# Editing a minibinder against a Zixibacteria response regulatory domain

The target is a response regulatory domain-containing protein from unclassified candidate division Zixibacteria.

Target sequence: MKNILIVDDEEDIRSLYQCELEGEGYKTHSVASGEEALQFIGADTSVDLVILDIKMGLLDGLQVLERLRGMKSDLPVILNSAYSTYKNNFTSWLADAYLVKSPNLDELKTQVKELLAP

Starting binder: SPEEEREKLIRIIALIIIRRLRKRGLEGTASDETILEMIRQFLEEMGLDVDPEEVLKAVKERMQ

Modelled complex:
């Protein structure tokens, strides 16, 4: 069973994504901030994929992504943003996929399945 | 500053190359020539005007 960490400061997004991904057979955890994400990943070796919001409080998702890559992590990361404009930020190139938030989660589910495939 | 942005770009490219090396099982064993070829291919793919030797230096510093 694969473990997905959802990082988003909006509780409704966290709840929706957890429900939908657990329905696909994944185990999920969610946190509300970049700081919590780094603490969770640093303490837990069982995370197989991160879904990471960019615009969060003090520590944004691009900063989190760069820190994860600096930790020699092979961890798959999907950036998940309300805006397409962050694709122009070269830090976003560190991610395995970039998704624009949508009420239709089919693309998210497809990317998760592909990035977790052996 | 423009210099700070250039240094950040080189750092990001280096992290990408290291991850590609790791995925191929080559981290720590690839020759400089192999790493440079990967760097040149990435720079061409992205259309970036960056000195490959500066990227190589950053890659090797991070793999120590």
């Amino acid at each position: 069973m694969k473990n997905i960490l959802i990082v988003d400061d909006e509780e409704d997004i966290r709840s929706l994504y957890q429900c939908e991904l657990e329905g696909e057979g994944y185990k999920t955890h969610s946190v509300a901030s970049g700081e919590e994400a780094l603490q969770f990943i640093g303490a837990d070796t069982s995370v197989d994929l991160v879904i990471l919001d960019i615009k969060m409080g003090l520590l944004d998702g691009l900063q989190v992504l760069e820190r994860l890559r600096g930790m020699k992590s092979d961890l798959p990361v999907i950036l998940n943003s309300a805006y397409s404009t962050y694709k122009n930020n070269f830090t976003s190139w560190l991610a395995d996929a970039y998704l624009v938030k949508s009420p239709n989660l089919d693309e998210l589910k497809t990317q998760v399945k592909e990035l977790l495939a052996p | 500053s423009p210099e700070e942005e250039r240094e950040k770009l080189i750092r990001i490219i280096a992290l990408i190359i290291i991850r590609r090396l790791r995925k191929r099982g080559l981290e720590g064993t690839a020759s400089d020539e192999t790493i440079l070829e990967m760097i040149r291919q990435f720079l061409e793919e992205m259309g970036l005007d960056v000195d490959p030797e500066e990227v190589l230096k950053a890659v090797k510093e991070r793999m120590q």

All structures and binding outcomes here are computed predictions, with nothing measured.

## 1. Leu9 to Gly, Arg19 to His

The binder with Leu9 to Gly and Arg19 to His is predicted to be much weaker than the starting design, our template. No reliable pose emerges.

Both positions sit in the binder's first helix. In the template, Leu9 rests against the target's Phe90 and Trp93, while Arg19 forms a salt bridge with its Asp96 and hydrogen bonds to its Asp74 backbone. Glycine has no side chain to pack, and histidine is short and mostly uncharged, so either could be responsible.

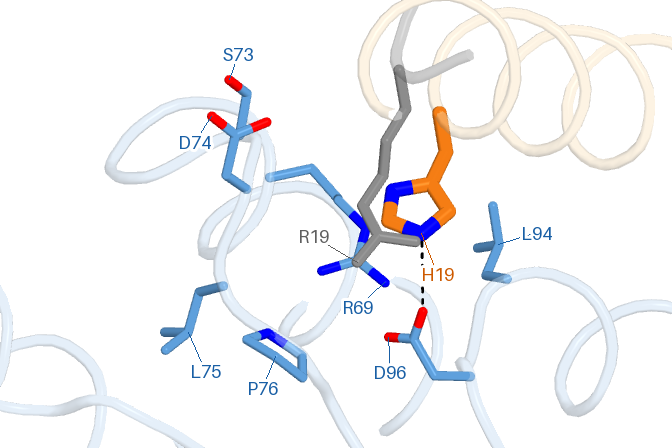
Arg19 to His near the target's Arg69, Asp74 and Asp96, with the old side chain gray, the new one orange and target residues blue. Throughout, dashed lines are the polar contacts of just the one model drawn; a bond that most other predictions lack is treated as absent in the text.

## 2. Arg11 to Ile, Arg22 to His

After Arg11 to Ile and Arg22 to His, the modelled interface is far less stable, with no dependable placement of the binder. These first-helix arginines pair with the target's Glu66 and Asp74, respectively. Giving up both charges at once may cost too much, though neither is shown to be essential alone.

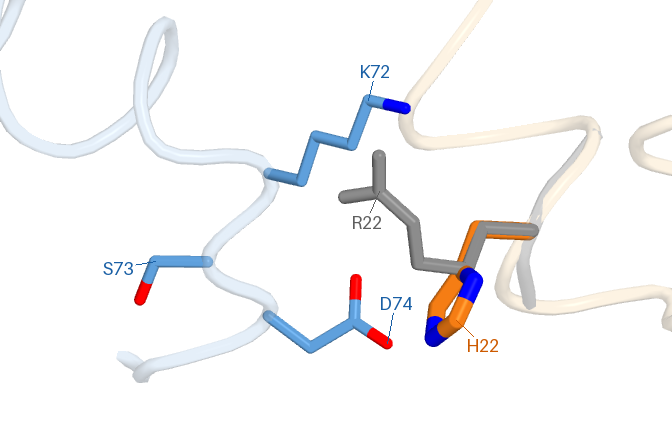
Arg22 to His, overlaid on the template's pose, beside the target's Lys72, Ser73 and Asp74.

## 3. Glu5 to Pro, Leu9 to Asn

For predicted binding, Glu5 to Pro with Leu9 to Asn is highly detrimental, and the pose becomes uncertain. Glu5 only grazes the target's Phe90, but proline can disturb a helix. Asparagine, meanwhile, puts a polar amide where leucine met aromatic rings.

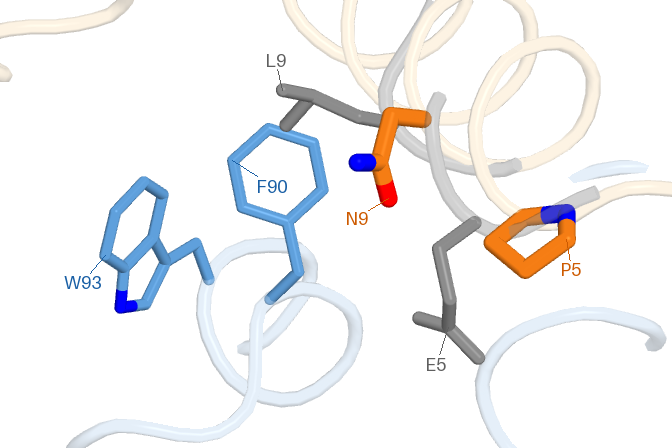
Leu9 to Asn and Glu5 to Pro, with the target's Phe90 and Trp93.

## 4. Lys8 to Gln, Met46 to Leu

The mutant with Lys8 to Gln and Met46 to Leu is expected to bind much worse, and finds no convincing pose. In the template, Lys8 lies against the target's Phe90, and Met46 reaches from the second helix to its Trp93. Both replacements are shorter and might fit those rings less well, but the contacts leave the size of the loss unexplained.

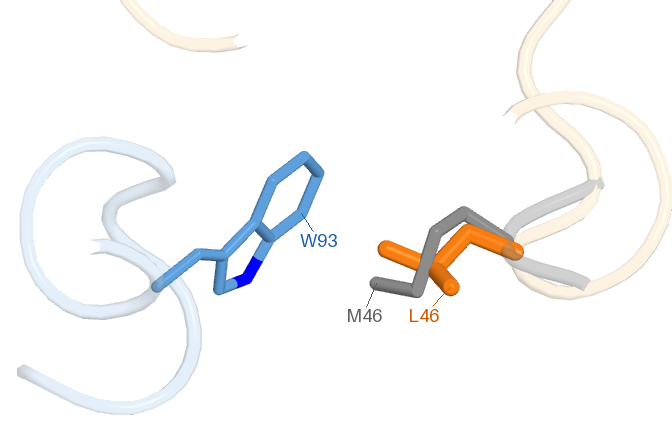
Met46 to Leu, overlaid on the template's pose, beside the target's Trp93.

## 5. Lys8 to Met, Arg19 to Met

Modelling suggests that Lys8 to Met with Arg19 to Met greatly loosens binding, leaving no trustworthy complex. Methionine keeps a long, flexible chain but drops the charge. That might serve against the target's Phe90, but it cannot reproduce Arg19's salt bridge to the target's Asp96.

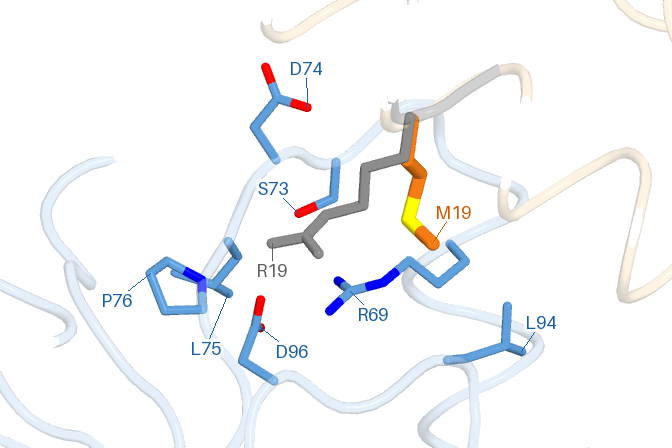
Arg19 to Met, overlaid on the template's pose, near the target's Arg69, Asp74 and Asp96.

## 6. Leu9 to Lys, Leu48 to Ile

With Leu9 to Lys and Leu48 to Ile, the binder loses much of its predicted affinity and has no clear pose. Both leucines touch the target's Trp93, Leu48 from a loop. One edit brings charge into this greasy patch and the other moves a branch closer to the backbone; either might spoil the fit.

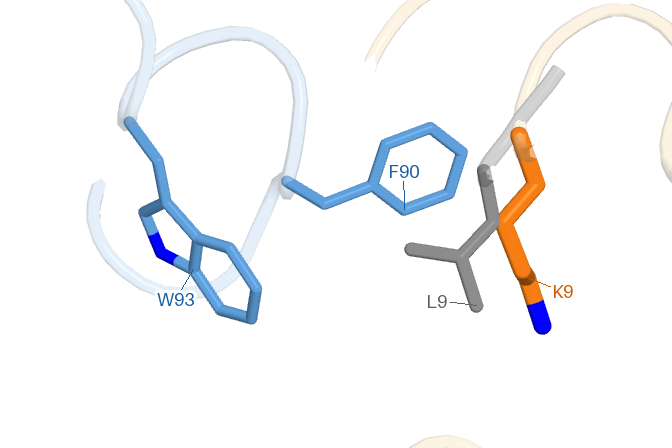
Leu9 to Lys beside the target's Phe90 and Trp93.

## 7. Arg19 to Lys, Arg22 to Lys

Swapping both Arg19 and Arg22 to Lys gives a far weaker predicted binder than the template. Lys19 still pairs with the target's Asp96, but loses the Asp74 backbone hydrogen bond and the packing against Arg69, whose like charge stays close. Lys22 trades its hold on the target's Lys72 and Asp74 for a hydrogen bond to Ser73.

Charge alone is apparently not enough. Arginine's broad, flat tip can pack and donate hydrogen bonds in ways that lysine's cannot.

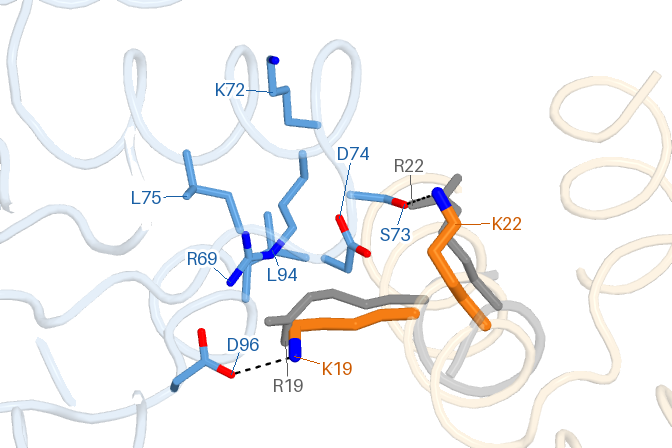
Arg19 to Lys and Arg22 to Lys among the target's Arg69, Lys72, Ser73, Asp74 and Asp96.

## 8. Glu5 to Trp, Arg19 to Trp

The computed interface after Glu5 to Trp and Arg19 to Trp is much less stable, and the binder's position is unresolved. Tryptophan at 5 could in principle reach the target's Phe90. At 19, it offers bulk without charge where arginine engaged the target's Asp96, plausibly a poor exchange.

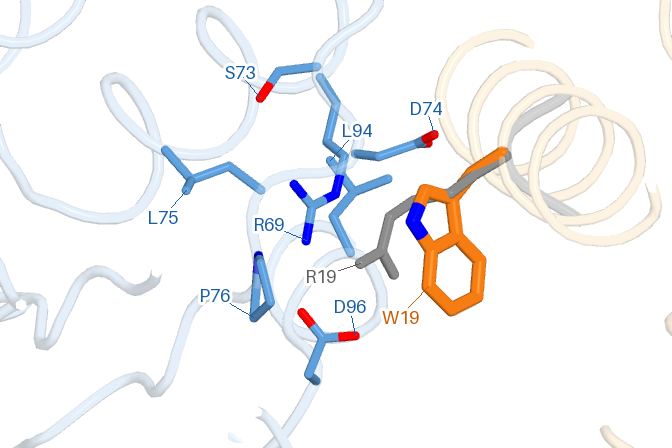
Arg19 to Trp, overlaid on the template's pose, near the target's Arg69, Asp74 and Asp96.

## 9. Arg22 to Lys, Glu27 to Asp

Arg22 to Lys with Glu27 to Asp is about neutral for predicted binding, and the template stays. Lys22 gives up the salt bridge to the target's Asp74 and hydrogen bonds to the Lys72 backbone instead. Binder position 27, in a loop, makes no lasting contact either way. Since Lys22 is tolerated here, the loss in mutant 7 probably owes more to Lys19.

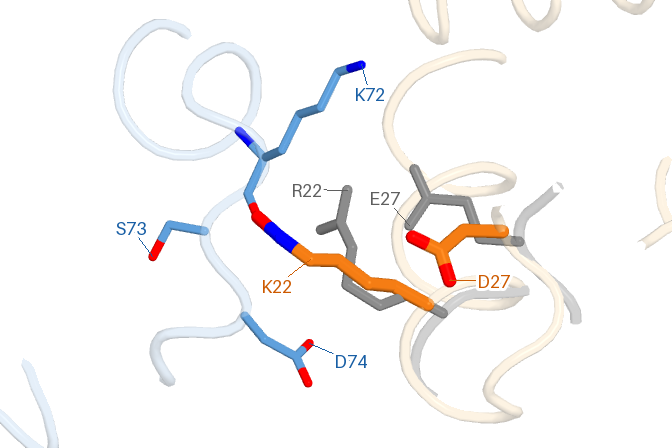
Arg22 to Lys and Glu27 to Asp, with the target's Lys72, Ser73 and Asp74.

## 10. Leu9 to Ile, Ile12 to Gln

The Leu9 to Ile and Ile12 to Gln mutant is predicted to bind far worse, with no credible pose. The binder's Ile12 nestles among the target's Glu66, Phe90, Thr91 and Leu94. Burying a polar glutamine there is probably costly, although the altered branching at position 9 may contribute.

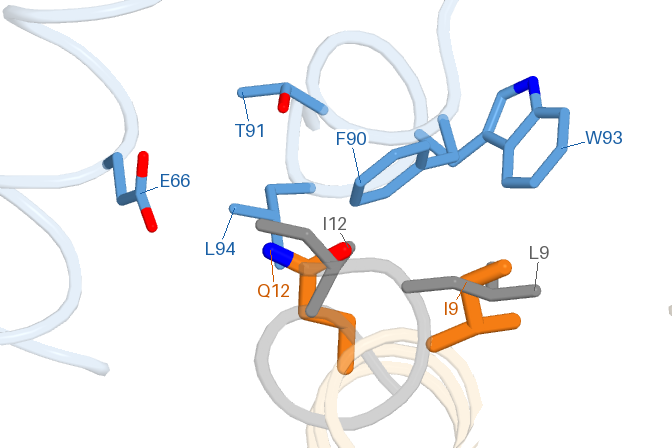
Ile12 to Gln and Leu9 to Ile, with the target's Glu66, Phe90, Thr91, Trp93 and Leu94.

## 11. Leu9 to His, Glu27 to Ile

Modelling indicates that Leu9 to His with Glu27 to Ile sharply loosens binding, and no settled pose appears. Glu27 has no steady contact to lose, so suspicion falls on position 9. Histidine's rigid, polar ring may be a poor substitute for leucine against the target's Phe90 and Trp93.

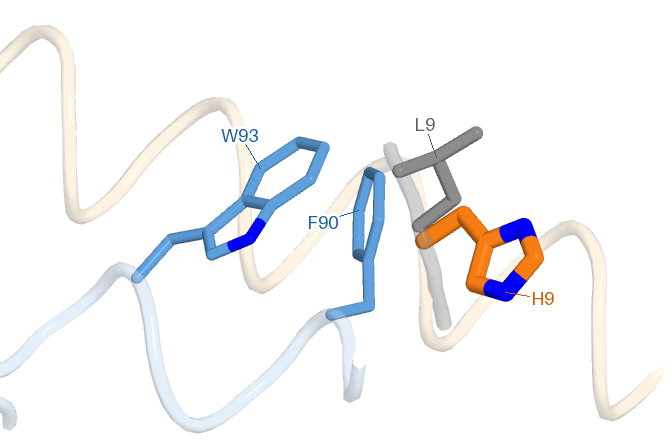
Leu9 to His beside the target's Phe90 and Trp93.

## 12. Lys8 to Tyr, Lys23 to Asn

Upon Lys8 to Tyr and Lys23 to Asn, the binder loses predicted affinity. Tyr8 keeps contact with the target's Phe90, packs against Glu66 and hydrogen bonds to Glu66 and Thr91. Asn23, in the first helix, brushes the target's Asp74 where lysine brushed Asp96, and the binder's Leu9 slips off Trp93.

The new bonds do not translate into a gain. Removing positive charges near acidic target residues may outweigh them.

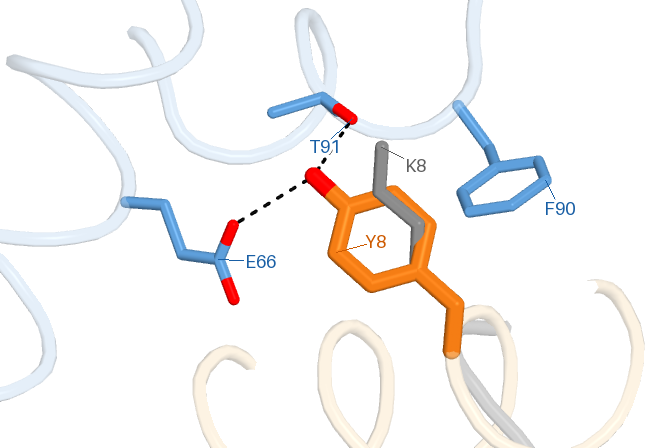
Lys8 to Tyr with the target's Glu66, Phe90 and Thr91.

## 13. Arg11 to Asn, Arg19 to Glu

The binder carrying Arg11 to Asn and Arg19 to Glu is a much weaker candidate by prediction, and cannot be placed reliably. Asn11 has no charge to pair with the target's Glu66. Glu19 might complement the target's Arg69, but it would also face Asp74 and Asp96, where repulsion seems likely.

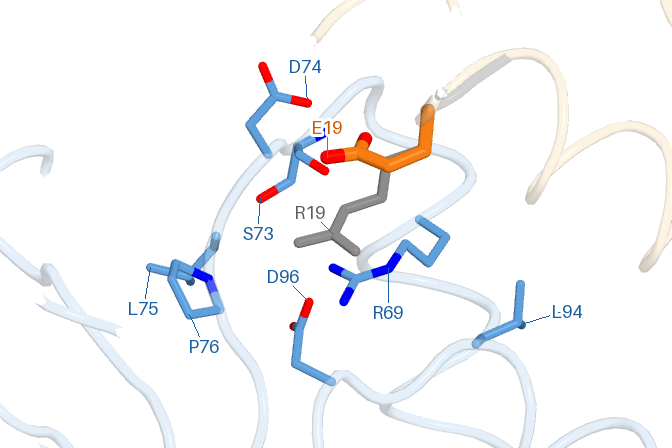
Arg19 to Glu, overlaid on the template's pose, near the target's Arg69, Asp74 and Asp96.

## 14. Lys23 to Arg, Met46 to Lys

After Lys23 to Arg and Met46 to Lys, the modelled interface is more stable, and this mutant becomes the template. Where Lys23 hardly reached the target's Asp96, Arg23 forms salt bridges with Asp74 and Asp96. The binder's Arg19 also gains a salt bridge to Asp74. Lys46 still lies against the target's Trp93, presumably through its hydrocarbon stem, though Leu9 loses touch with that ring.

Better pairing with the aspartates is a likely explanation, but neither edit is tested alone.

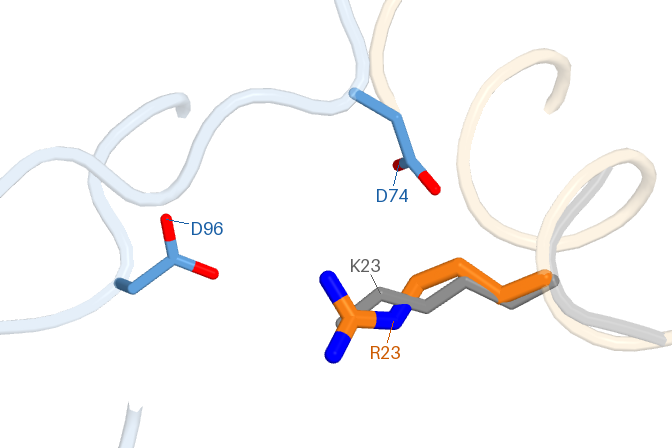
Lys23 to Arg with the target's Asp74 and Asp96.

## 15. Leu9 to Val, Ile16 to Val

Against the new template, Leu9 to Val with Ile16 to Val is strongly detrimental to predicted binding. Both first-helix positions keep their target partners: Phe90 for Val9, and Trp93 and Leu94 for Val16.

Their neighbours shift, however. Despite some new contacts from Glu5 and Arg19, the binder's Ile12 leaves Thr91, Leu15 leaves Arg69, and Arg19 loses its Asp74 salt bridge. Smaller side chains may seat the whole helix differently.

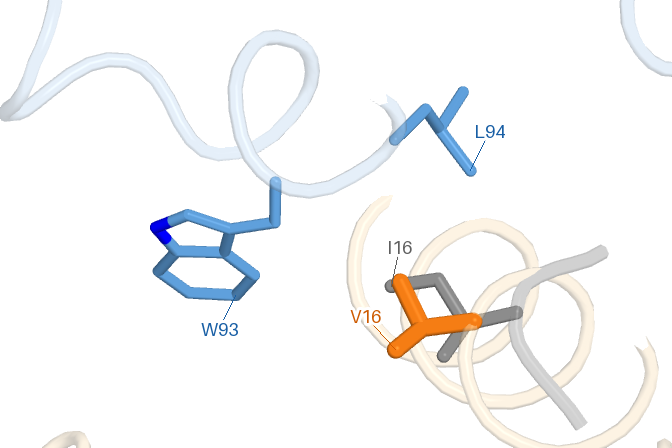
Ile16 to Val beside the target's Trp93 and Leu94.

## 16. Leu15 to Phe, Ile16 to Ala

The mutant with Leu15 to Phe and Ile16 to Ala is expected to bind much worse. Phe15 keeps leucine's contacts with the target's Arg69 and Leu94, but Ala16 loses Leu94 and only skims Trp93. The binder's Ile12 moves from Glu66 and Thr91 toward Trp93, Lys8 replaces Arg11 as Glu66's partner, and Arg22 picks up a salt bridge to Asp74.

As with valine, shrinking position 16 may leave the hydrophobic patch underfilled, though the larger Phe15 could also displace the helix.

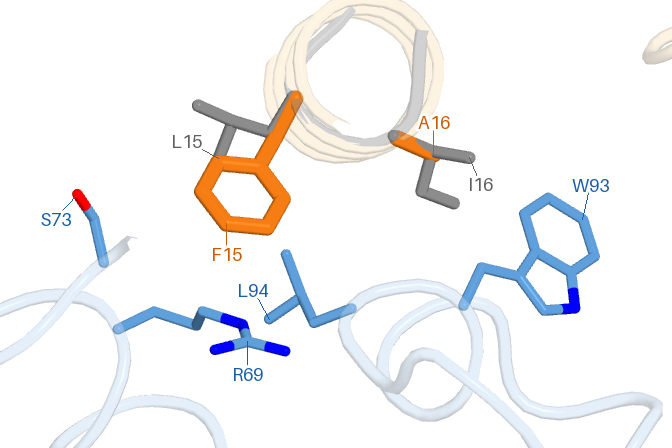
Leu15 to Phe and Ile16 to Ala, with the old binder overlaid on the new pose, near the target's Arg69, Trp93 and Leu94.

## 17. Arg11 to Tyr, Arg62 to Leu

The modelled complex suggests that Arg11 to Tyr with Arg62 to Leu tightens binding, so both edits join the template. Tyr11 packs against the target's Glu66, and the binder's Lys8 takes over the salt bridge. Glu5 now rests on the target's Phe90.

Position 62, in the third helix, only grazes the target's Lys72 before and after, though leucine removes a like charge. The gain may come from Glu66 receiving both packing and a charge partner, but the edits are not separated.

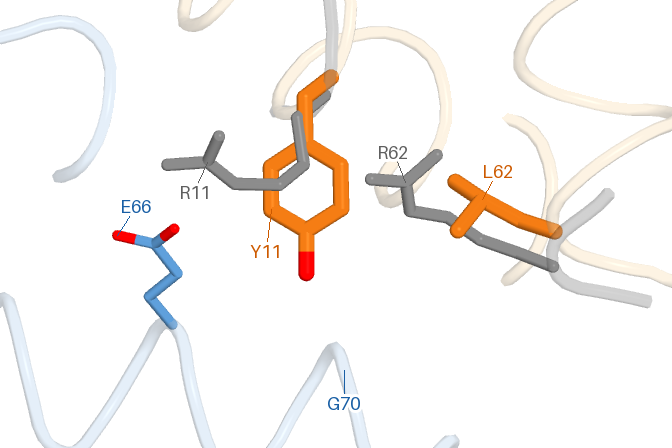
Arg11 to Tyr and Arg62 to Leu, with the target's Glu66 and Gly70.

## 18. Leu48 to Met, Leu62 to Trp

With Leu48 to Met and Leu62 to Trp, the binder's predicted affinity falls, and the template stays. Met48 still meets the target's Trp93, and Trp62 remains at the fringe of Lys72. The binder even gains packing between its Leu15 and the target's Gly70, and a backbone hydrogen bond from its Gln64 to Lys72. These contacts do not explain the decline.

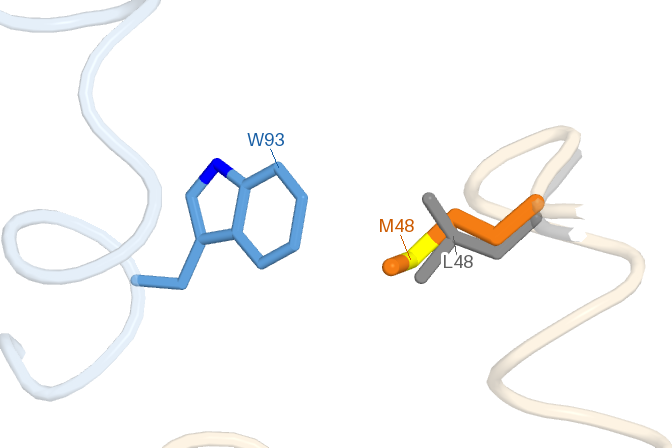
Leu48 to Met beside the target's Trp93.

## The final design

The best design is mutant 17, which carries Arg11 to Tyr, Lys23 to Arg, Met46 to Lys and Arg62 to Leu. It is predicted to bind far better than the starting binder, with a confidently modelled interface.

Final binder: SPEEEREKLIYIIALIIIRRLRRRGLEGTASDETILEMIRQFLEEKGLDVDPEEVLKAVKELMQ

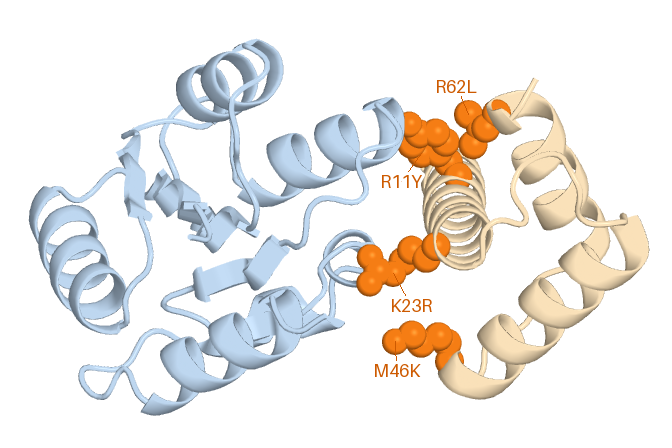
The final complex, with the target pale blue, the binder pale orange and side chains that differ from the start as orange spheres.

## What this target wants

The predictions favor a helix that covers the target's Phe90, Trp93 and Leu94 with full-sized aliphatic side chains: Leu9, Ile12, Leu15 and Ile16. The binder's Phe42, Lys46 and Leu48 add packing around Trp93.

Near the target's Asp74 and Asp96, they favor arginine, above all at binder position 19. Position 22 tolerates lysine. Arg23 arrives with an improvement, although its salt bridges are not among the final model's contacts. At the target's Glu66, the favored arrangement is Lys8 for charge and Tyr11 for packing.

The predictions argue against replacing Leu9 or Arg19, making position 12 polar, or shrinking position 16. Every mutant changes a pair of residues, so these preferences are inferences, best supported at positions 9 and 19, where every substitution tried accompanies a large predicted loss.